# Nanobody mutations against a bacterial cupin

The target is a bacterial cupin type-2 domain-containing protein, possibly just one domain of it.

Target sequence: MVNDPRIKIERWGSGSNEPLSEAALVKLLERQGYRCTRYTYPAGTYFPEHSHDVDKVDAVLKGRFKISLYGESVILMAGDYIYIPAKTTHSAEVIGNESVVSIDAVK

Starting nanobody, numbered sequentially rather than by an antibody scheme: QVQLVESGGGLVQAGDSLRLSCAASGRTSSLATMAWFRQAPGKEREFVAAIMLKLGGLYYADSVRGRFTISKDNAKNTVNLRMNSLKSEDTAIYYCAARVFPFNGDLDDEDEYDYWGQGTQVTVSS

The two are predicted to dock like this:
């Protein structure tokens, strides 16, 4: 359960028969003005607390990706994407035994 | 063209700590990832640790997790490996390696790295 109203998570599949795919998710995010890069993070990868000077989205295609911000943690799975505004301190971790495949979208 | 130079190797006793540094020069703005690999006598080169320079992601081989720490300094051209609780099994030549941005691949796959240093010897006596 997400308590902080600043946490904005969306889920692929609402209102469409189109299955989740990298191309579909990239197209969605590019239409919103983001530049997208695909990354694969092995199990055990950890991103210490940091921030960016640009707005970004972390979108998950595979695996379980824990994002922590505003004193809360959320677990993203395939089809989940989170909006992280510029200058927002956050951390992330690949949890479980699978790699995470993620789209890193930046403006 | 990127050049990598390792430093900080030496002879230490088991249980000691040691800090390796890797200085990168040249066209470093294109680098996406830096990593440490090591090669013990008679063995194949193996992955130790990696840092994603832009994203800050850290990844460690199981054999060093909890004992070694990879980091970058704010100058952005140096990556460090702090090695705590050293064991005789850590004796090896340690190599710094770097990957060019944008590149998708496994952080622990040596074939994915474009630039390599000459290596620095770490010897752990016990």

Every structure and outcome here is a computed prediction, not a laboratory measurement.

## Design 1: G57V/L58A

Would you keep G57V/L58A or drop it?

Prediction: Drop it; modelled binding suffers badly against the starting nanobody, our incumbent.

In the binder's CDR2 loop, Gly57 grazes target Thr45, Tyr46 and Phe47, while Leu58 makes a backbone-to-backbone hydrogen bond with target Tyr46 and rests against Pro48. The mutant has no reliable placement. Valine may crowd the close approach that glycine allows, and alanine may be too short to replace leucine.

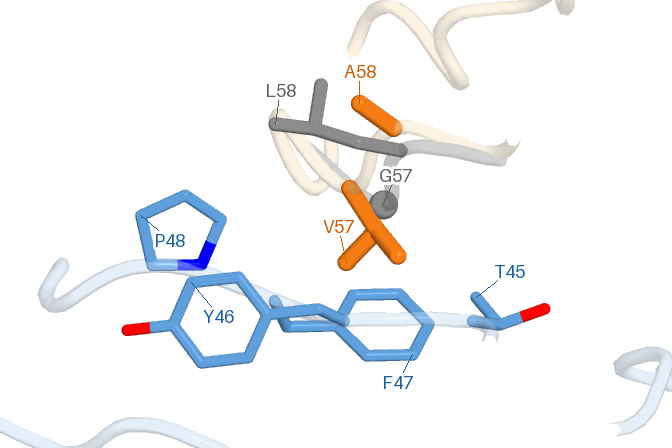
G57V/L58A overlaid on the incumbent's pose, with old side chains gray, new ones orange, and target Thr45, Tyr46, Phe47 and Pro48 blue. These views use one predicted model apiece and draw its polar contacts as dashes; the description keeps to bonds found in a majority of the models.

## Design 2: L58M/Y59D

Is L58M/Y59D a help, a hindrance, or neither?

Prediction: A major hindrance to computed binding.

Binder Leu58 and Tyr59 lie against target Pro48 and Pro42, respectively, and without them no dependable complex emerges. Proline rings offer nonpolar surface, which plausibly suits leucine and tyrosine better than flexible methionine and charged aspartate.

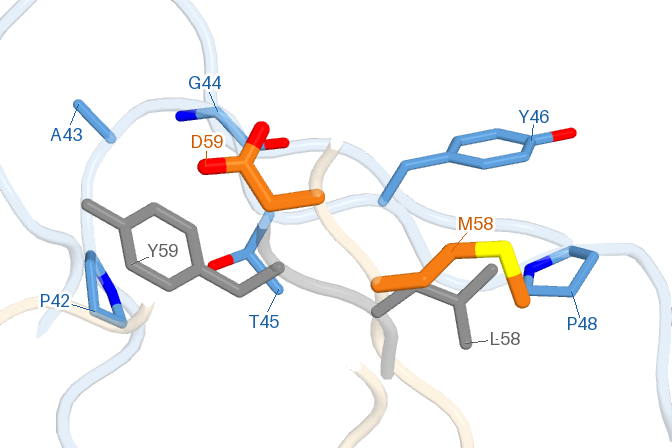
L58M/Y59D beside target Pro42, Tyr46 and Pro48.

## Design 3: G56S/N104S

How does G56S/N104S change predicted binding?

Prediction: It erodes it.

Binder Gly56 brushes target Tyr46, Phe47 and Pro48, and Asn104, in CDR3, skims target Arg38, Tyr39 and Thr40. These light contacts do not explain why the mutant's position becomes uncertain. Perhaps CDR2 needs glycine's backbone freedom.

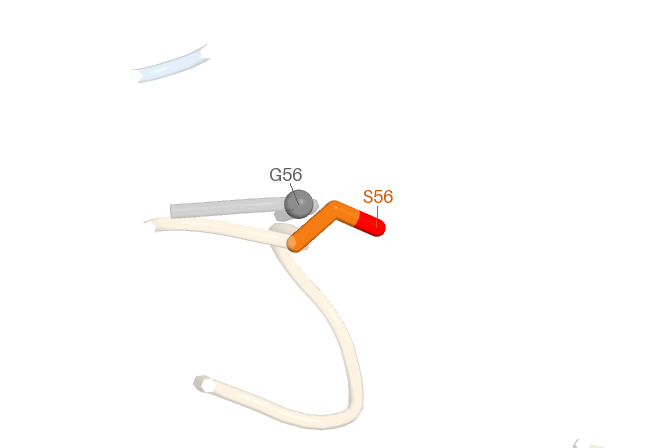
G56S, with no target residue near enough to draw.

## Design 4: G56L/L58V

True or false: G56L/L58V and the incumbent are expected to bind about equally?

Prediction: False; the mutant is expected to bind worse.

Both original residues sit by target Tyr46 and Pro48, and the mutant cannot be placed with confidence. Losing Gly56 may again strain the binder's loop, or the shorter valine may fit less well against the target.

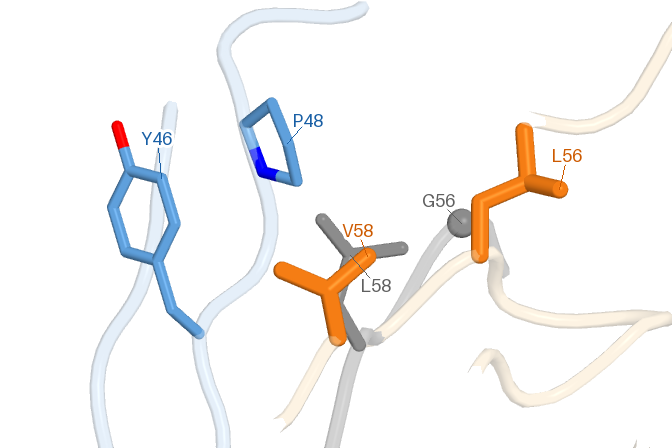
G56L/L58V beside target Tyr46 and Pro48.

## Design 5: L55F/Y59V

Should L55F/Y59V be kept or dropped?

Prediction: Drop it; computed binding suffers.

Leu55, in CDR2, nestles against an aromatic patch of target Tyr39, Tyr41 and Phe47. No trustworthy pose shows whether phenylalanine fits there. The cost could equally come from removing the binder's Tyr59 ring from target Pro42.

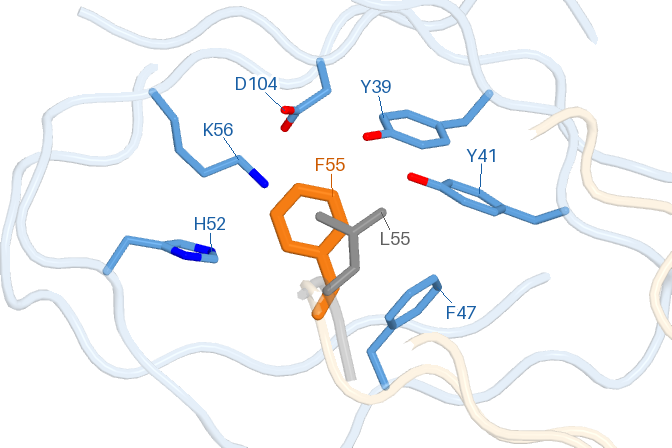
L55F among target Tyr39, Tyr41, Phe47 and Asp104.

## Design 6: F101L/N104G

What is your verdict on F101L/N104G: help, hindrance, or neither?

Prediction: Neither, really; modelled binding is similar, and the incumbent stays.

CDR3 position 101 makes no lasting target contact as phenylalanine or leucine. Binder Gly104 still grazes target Thr40, suggesting that the asparagine side chain contributes little.

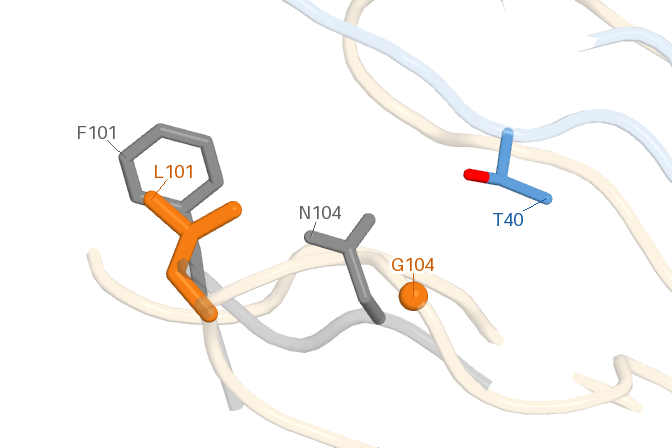
F101L/N104G near target Thr40, with the old binder overlaid on the new pose.

## Design 7: L55I/E112K

Briefly, what does L55I/E112K do to predicted binding?

Prediction: It boosts it, and this design becomes the incumbent.

Binder Ile55 stays against target Tyr39 and Phe47 but trades Tyr41 for target Asp104, while binder Met52 loses its contact with Phe47. Isoleucine branches nearer the backbone than leucine and may fit this patch better. Binder position 112 has no persistent contact before or after, yet its charge reversal could act indirectly, so neither mutation earns sole credit.

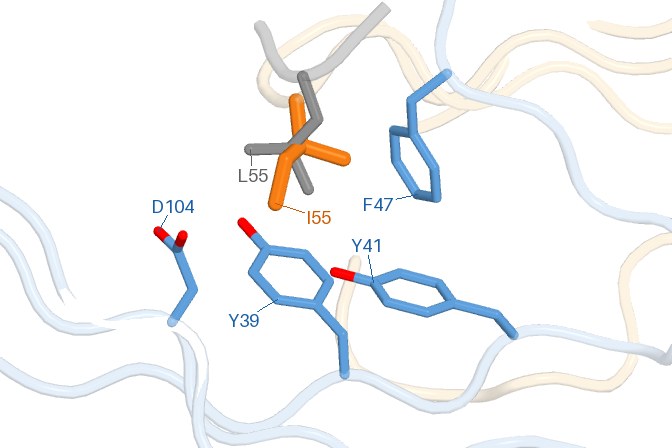
L55I among target Tyr39, Tyr41, Phe47 and Asp104.

## Design 8: L58N/Y59W

Claim: adding L58N/Y59W leaves modelled binding about equal to the incumbent's. True or false?

Prediction: False; it is far worse.

The binder residues covering target Pro48 and Pro42 both change, and no convincing pose remains. Polar asparagine is probably a poor substitute for leucine, and tryptophan, though aromatic, may be too bulky.

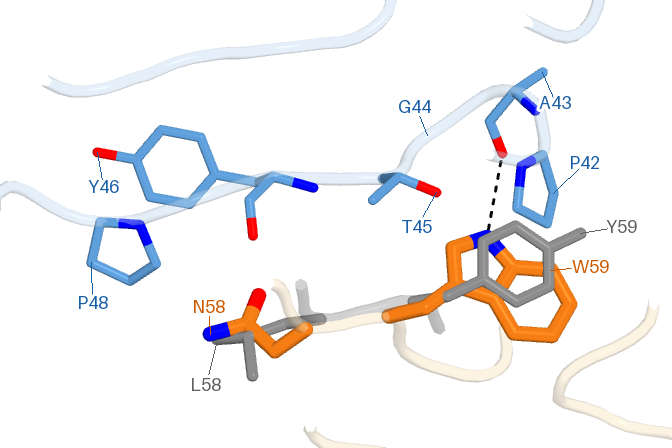
L58N/Y59W beside target Pro42, Tyr46 and Pro48.

## Design 9: L58I/Y59H

Would you keep L58I/Y59H or let it go?

Prediction: Let it go; expected binding weakens.

Binder Ile58 retains the backbone bond to target Tyr46 and the Pro48 contact. It also leans on Tyr46, as binder Tyr60 now does. However, binder His59 meets target Gly44 instead of Pro42. The added contacts may not repay the loss of tyrosine against proline.

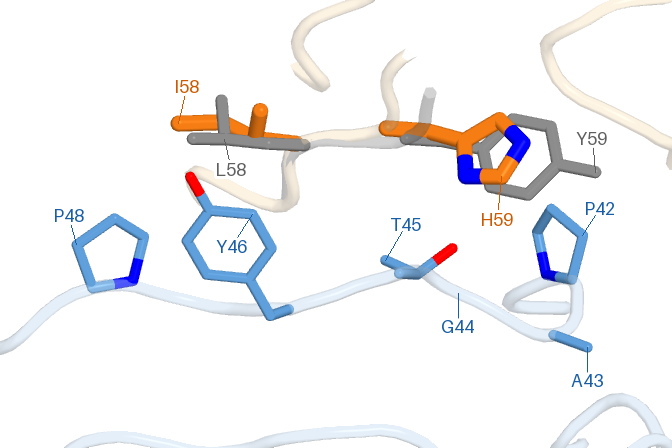
L58I/Y59H beside target Pro42, Gly44, Tyr46 and Pro48.

## Design 10: N104P/L107I

Does N104P/L107I help, hinder, or do neither?

Prediction: It hinders computed binding severely.

In CDR3, Asn104 lightly touches target Thr40 and Leu107 presses on target Pro42. The mutant finds no reliable position. Proline may distort the loop, or isoleucine's different branching may spoil the fit at Pro42.

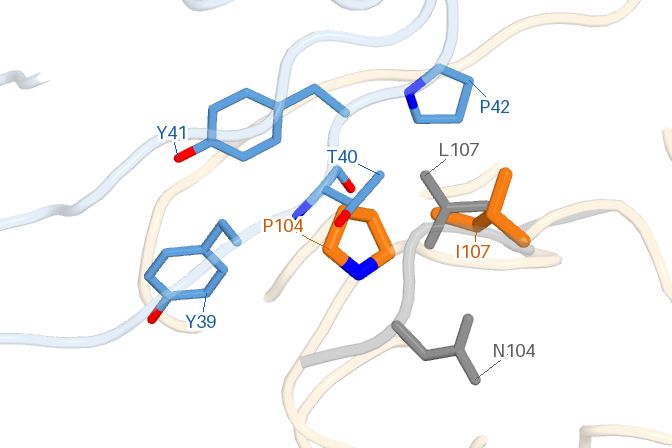
N104P/L107I overlaid on the incumbent's pose, beside target Tyr39, Thr40, Tyr41 and Pro42.

## Design 11: F101K/F103G

How does F101K/F103G affect predicted binding?

Prediction: It strengthens it, so both mutations join L55I/E112K in the incumbent.

Binder position 101 still has no steady partner, and position 103 merely exchanges a faint contact with target Arg38 for one with Thr40. The contacts do not explain the gain. Removing two large hydrophobic rings may change how CDR3 settles.

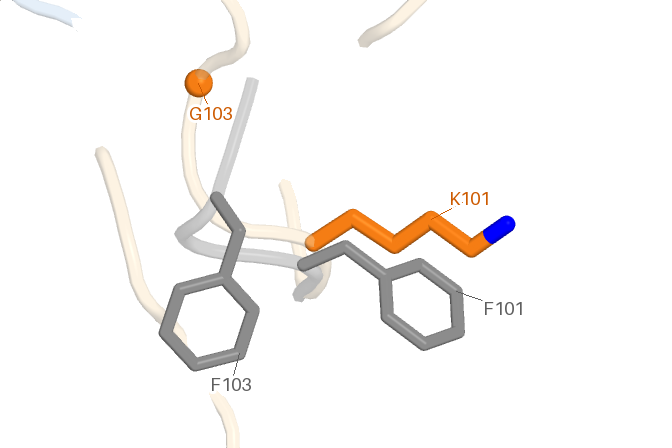
F101K/F103G with the old binder overlaid on the new pose and no target residue near enough to draw.

## Design 12: I55Q/L58V

True or false: I55Q/L58V roughly matches the incumbent in modelled binding?

Prediction: False; it is worse.

Binder Gln55 holds on to target Tyr39 and Phe47 but not Asp104, and binder Met52 loses the contact it has with Tyr39 in the incumbent. Binder Val58 keeps the backbone bond but sits against target Tyr46 instead of Pro48. Either mutation could be responsible on this evidence.

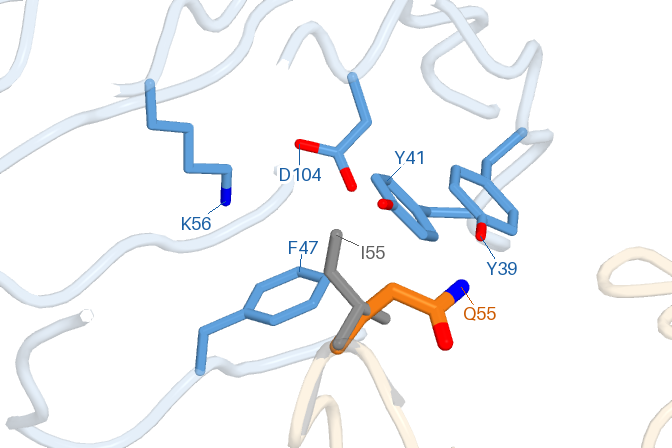
I55Q among target Tyr39, Tyr41, Phe47 and Asp104.

## Design 13: I55Q/V100T

Would you keep I55Q/V100T or drop it?

Prediction: Either way; computed binding hardly shifts, and the incumbent stays.

Binder Gln55 and Met52 show the same contact losses as in design 12, while CDR3 position 100 has no stable target contact with either residue. Glutamine thus seems tolerated, which points to L58V as the likelier liability in that design.

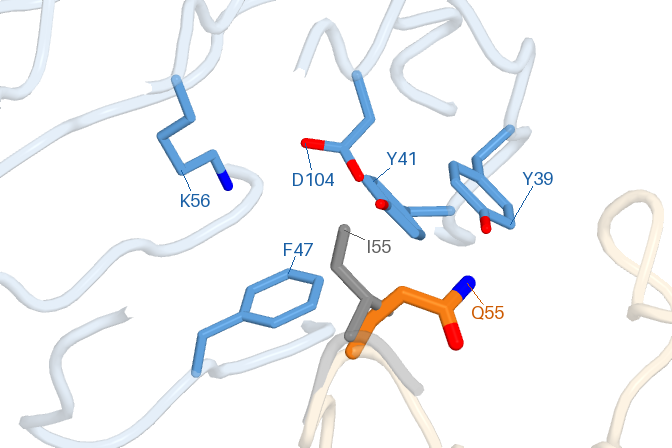
I55Q beside target Tyr39, Phe47, Lys56 and Asp104.

## Design 14: L58V/G103D

Is L58V/G103D a help, a hindrance, or neither?

Prediction: A hindrance to expected binding.

Binder Val58 preserves the backbone bond and this time touches both target Tyr46 and Pro48. Binder Asp103 skims target Thr40 as glycine does, and binder Met52 leaves target Tyr39. Every design with Val58 fares worse, but simply losing Pro48 cannot be the whole reason; the shape of the fit may matter too.

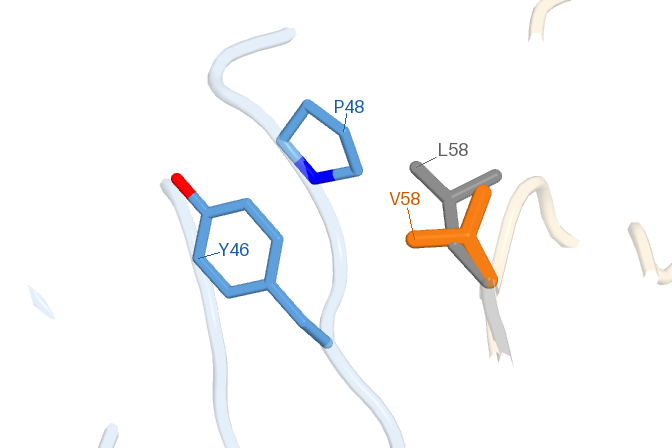
L58V beside target Tyr46 and Pro48.

## Design 15: G57A/N104L

In short, how does G57A/N104L alter modelled binding?

Prediction: It erodes it sharply.

Binder Gly57 lies along target Thr45 to Phe47, and binder Asn104 near target Thr40. The mutant yields no dependable complex. Even a methyl group may be too much at position 57, although the new leucine could share the blame.

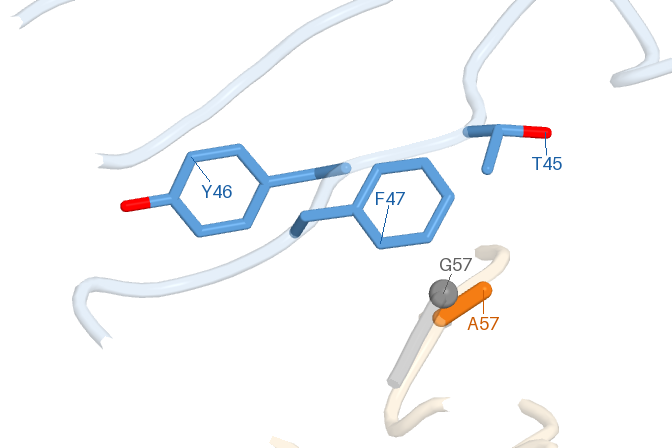
G57A beside target Thr45, Tyr46 and Phe47.

## Design 16: G57R/N104W

Claim: G57R/N104W and the incumbent have about equal predicted affinity. True or false?

Prediction: False; the mutant's is far lower.

Two very large side chains enter positions that only brush the target, around Tyr46 and Thr40, and the placement becomes uncertain. Crowding or a changed loop shape is plausible, consistent with the other replacements of binder Gly57.

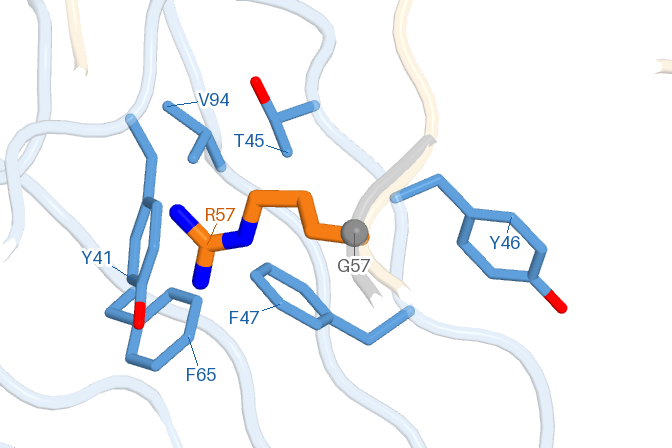
G57R overlaid on the incumbent's pose, among target Tyr41, Tyr46, Phe47, Phe65 and Val94.

## Design 17: I55N/L58S

Should I55N/L58S be kept or dropped?

Prediction: Drop it; computed binding suffers greatly.

Binder Asn55 hydrogen-bonds to target Tyr41, Ser58 adds a bond to the backbone of target Tyr46, and binder Gly105 gains a backbone bond with target Thr40. Yet position 55 now packs only against target Phe47, position 58 gives up Pro48, and binder Met52 loses Tyr39. Polar groups already bond well with water, so the new bonds probably cannot compensate for the lost packing.

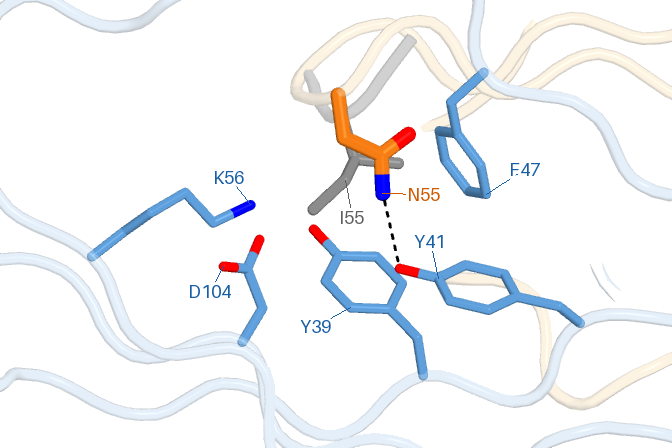
I55N among target Tyr39, Tyr41, Phe47 and Asp104.

## Design 18: I55W/P102L

What is your verdict on I55W/P102L: help, hindrance, or neither?

Prediction: Neither; modelled binding is about level, and the incumbent stays.

Binder Trp55 keeps isoleucine's partners, reaches target His52, Lys56 and Val106, and hydrogen-bonds to target Asp104. In CDR3, Leu102 settles against target Tyr39, which proline only grazes, while binder Met52 loses that contact. There appears to be room for a large ring, but filling it brings no predicted gain in this pairing.

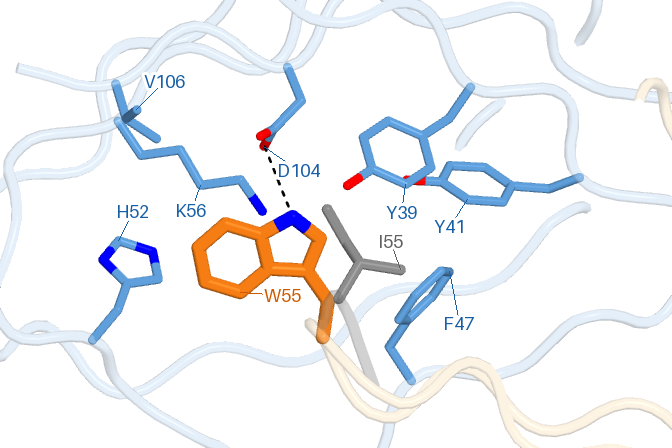
I55W among target Tyr39, Phe47, His52, Lys56, Asp104 and Val106.

## Design 19: I55L/G57N

What does I55L/G57N do to predicted binding?

Prediction: It weakens it greatly.

The mutant has no credible pose against the target's aromatic patch and Thr45 to Phe47 stretch. Since Leu55 is accommodated in the starting nanobody, replacing binder Gly57 is the likelier main cause.

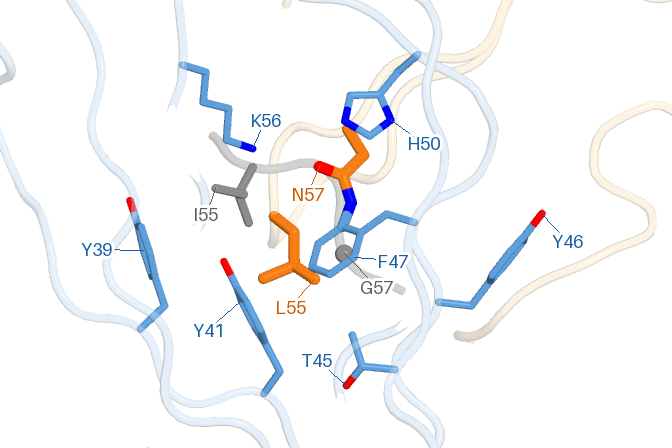
I55L/G57N beside target Tyr39, Tyr41, Thr45, Tyr46 and Phe47.

## What this target wants from a binder

The best overall is design 11, carrying L55I/F101K/F103G/E112K. It is predicted to bind far better than the start, with moderate confidence in its interface.

Final sequence: QVQLVESGGGLVQAGDSLRLSCAASGRTSSLATMAWFRQAPGKEREFVAAIMLKIGGLYYADSVRGRFTISKDNAKNTVNLRMNSLKSEDTAIYYCAARVKPGNGDLDDEDKYDYWGQGTQVTVSS

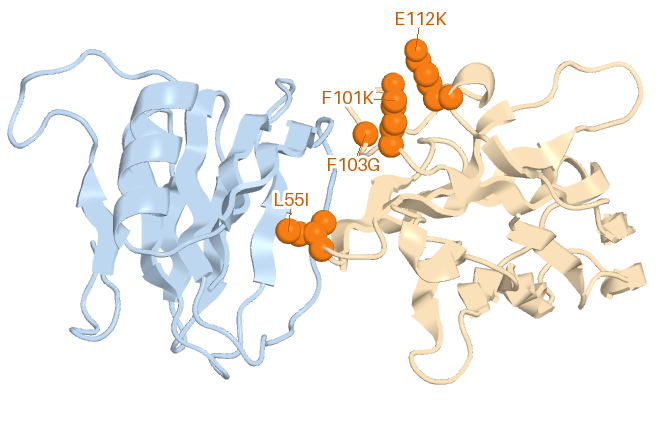
The final complex, with the target pale blue, the binder pale orange and the side chains that differ from the start as orange spheres.

The predictions favor an interface carried mainly by CDR2. Binder Met52, never varied, lies against target Tyr39 and Tyr41, and Ile55 against target Tyr39, Phe47 and Asp104. Position 55 seems adaptable, since designs with glutamine or tryptophan can match the one with isoleucine.

The target's prolines appear more selective. The predictions favor binder Leu58 on Pro48, with its backbone bonded to target Tyr46, and aromatic Tyr59 plus aliphatic Leu107 on Pro42. They also favor glycine at binder positions 56 and especially 57. Binder Lys101, Gly103 and Lys112 belong to the improving pairs, though their individual roles are unresolved.

The predictions argue against adding a side chain at 57, replacing Leu58 or Tyr59, or trading nonpolar packing for hydrogen bonds. Because the mutations all come in pairs, each of these preferences remains an inference.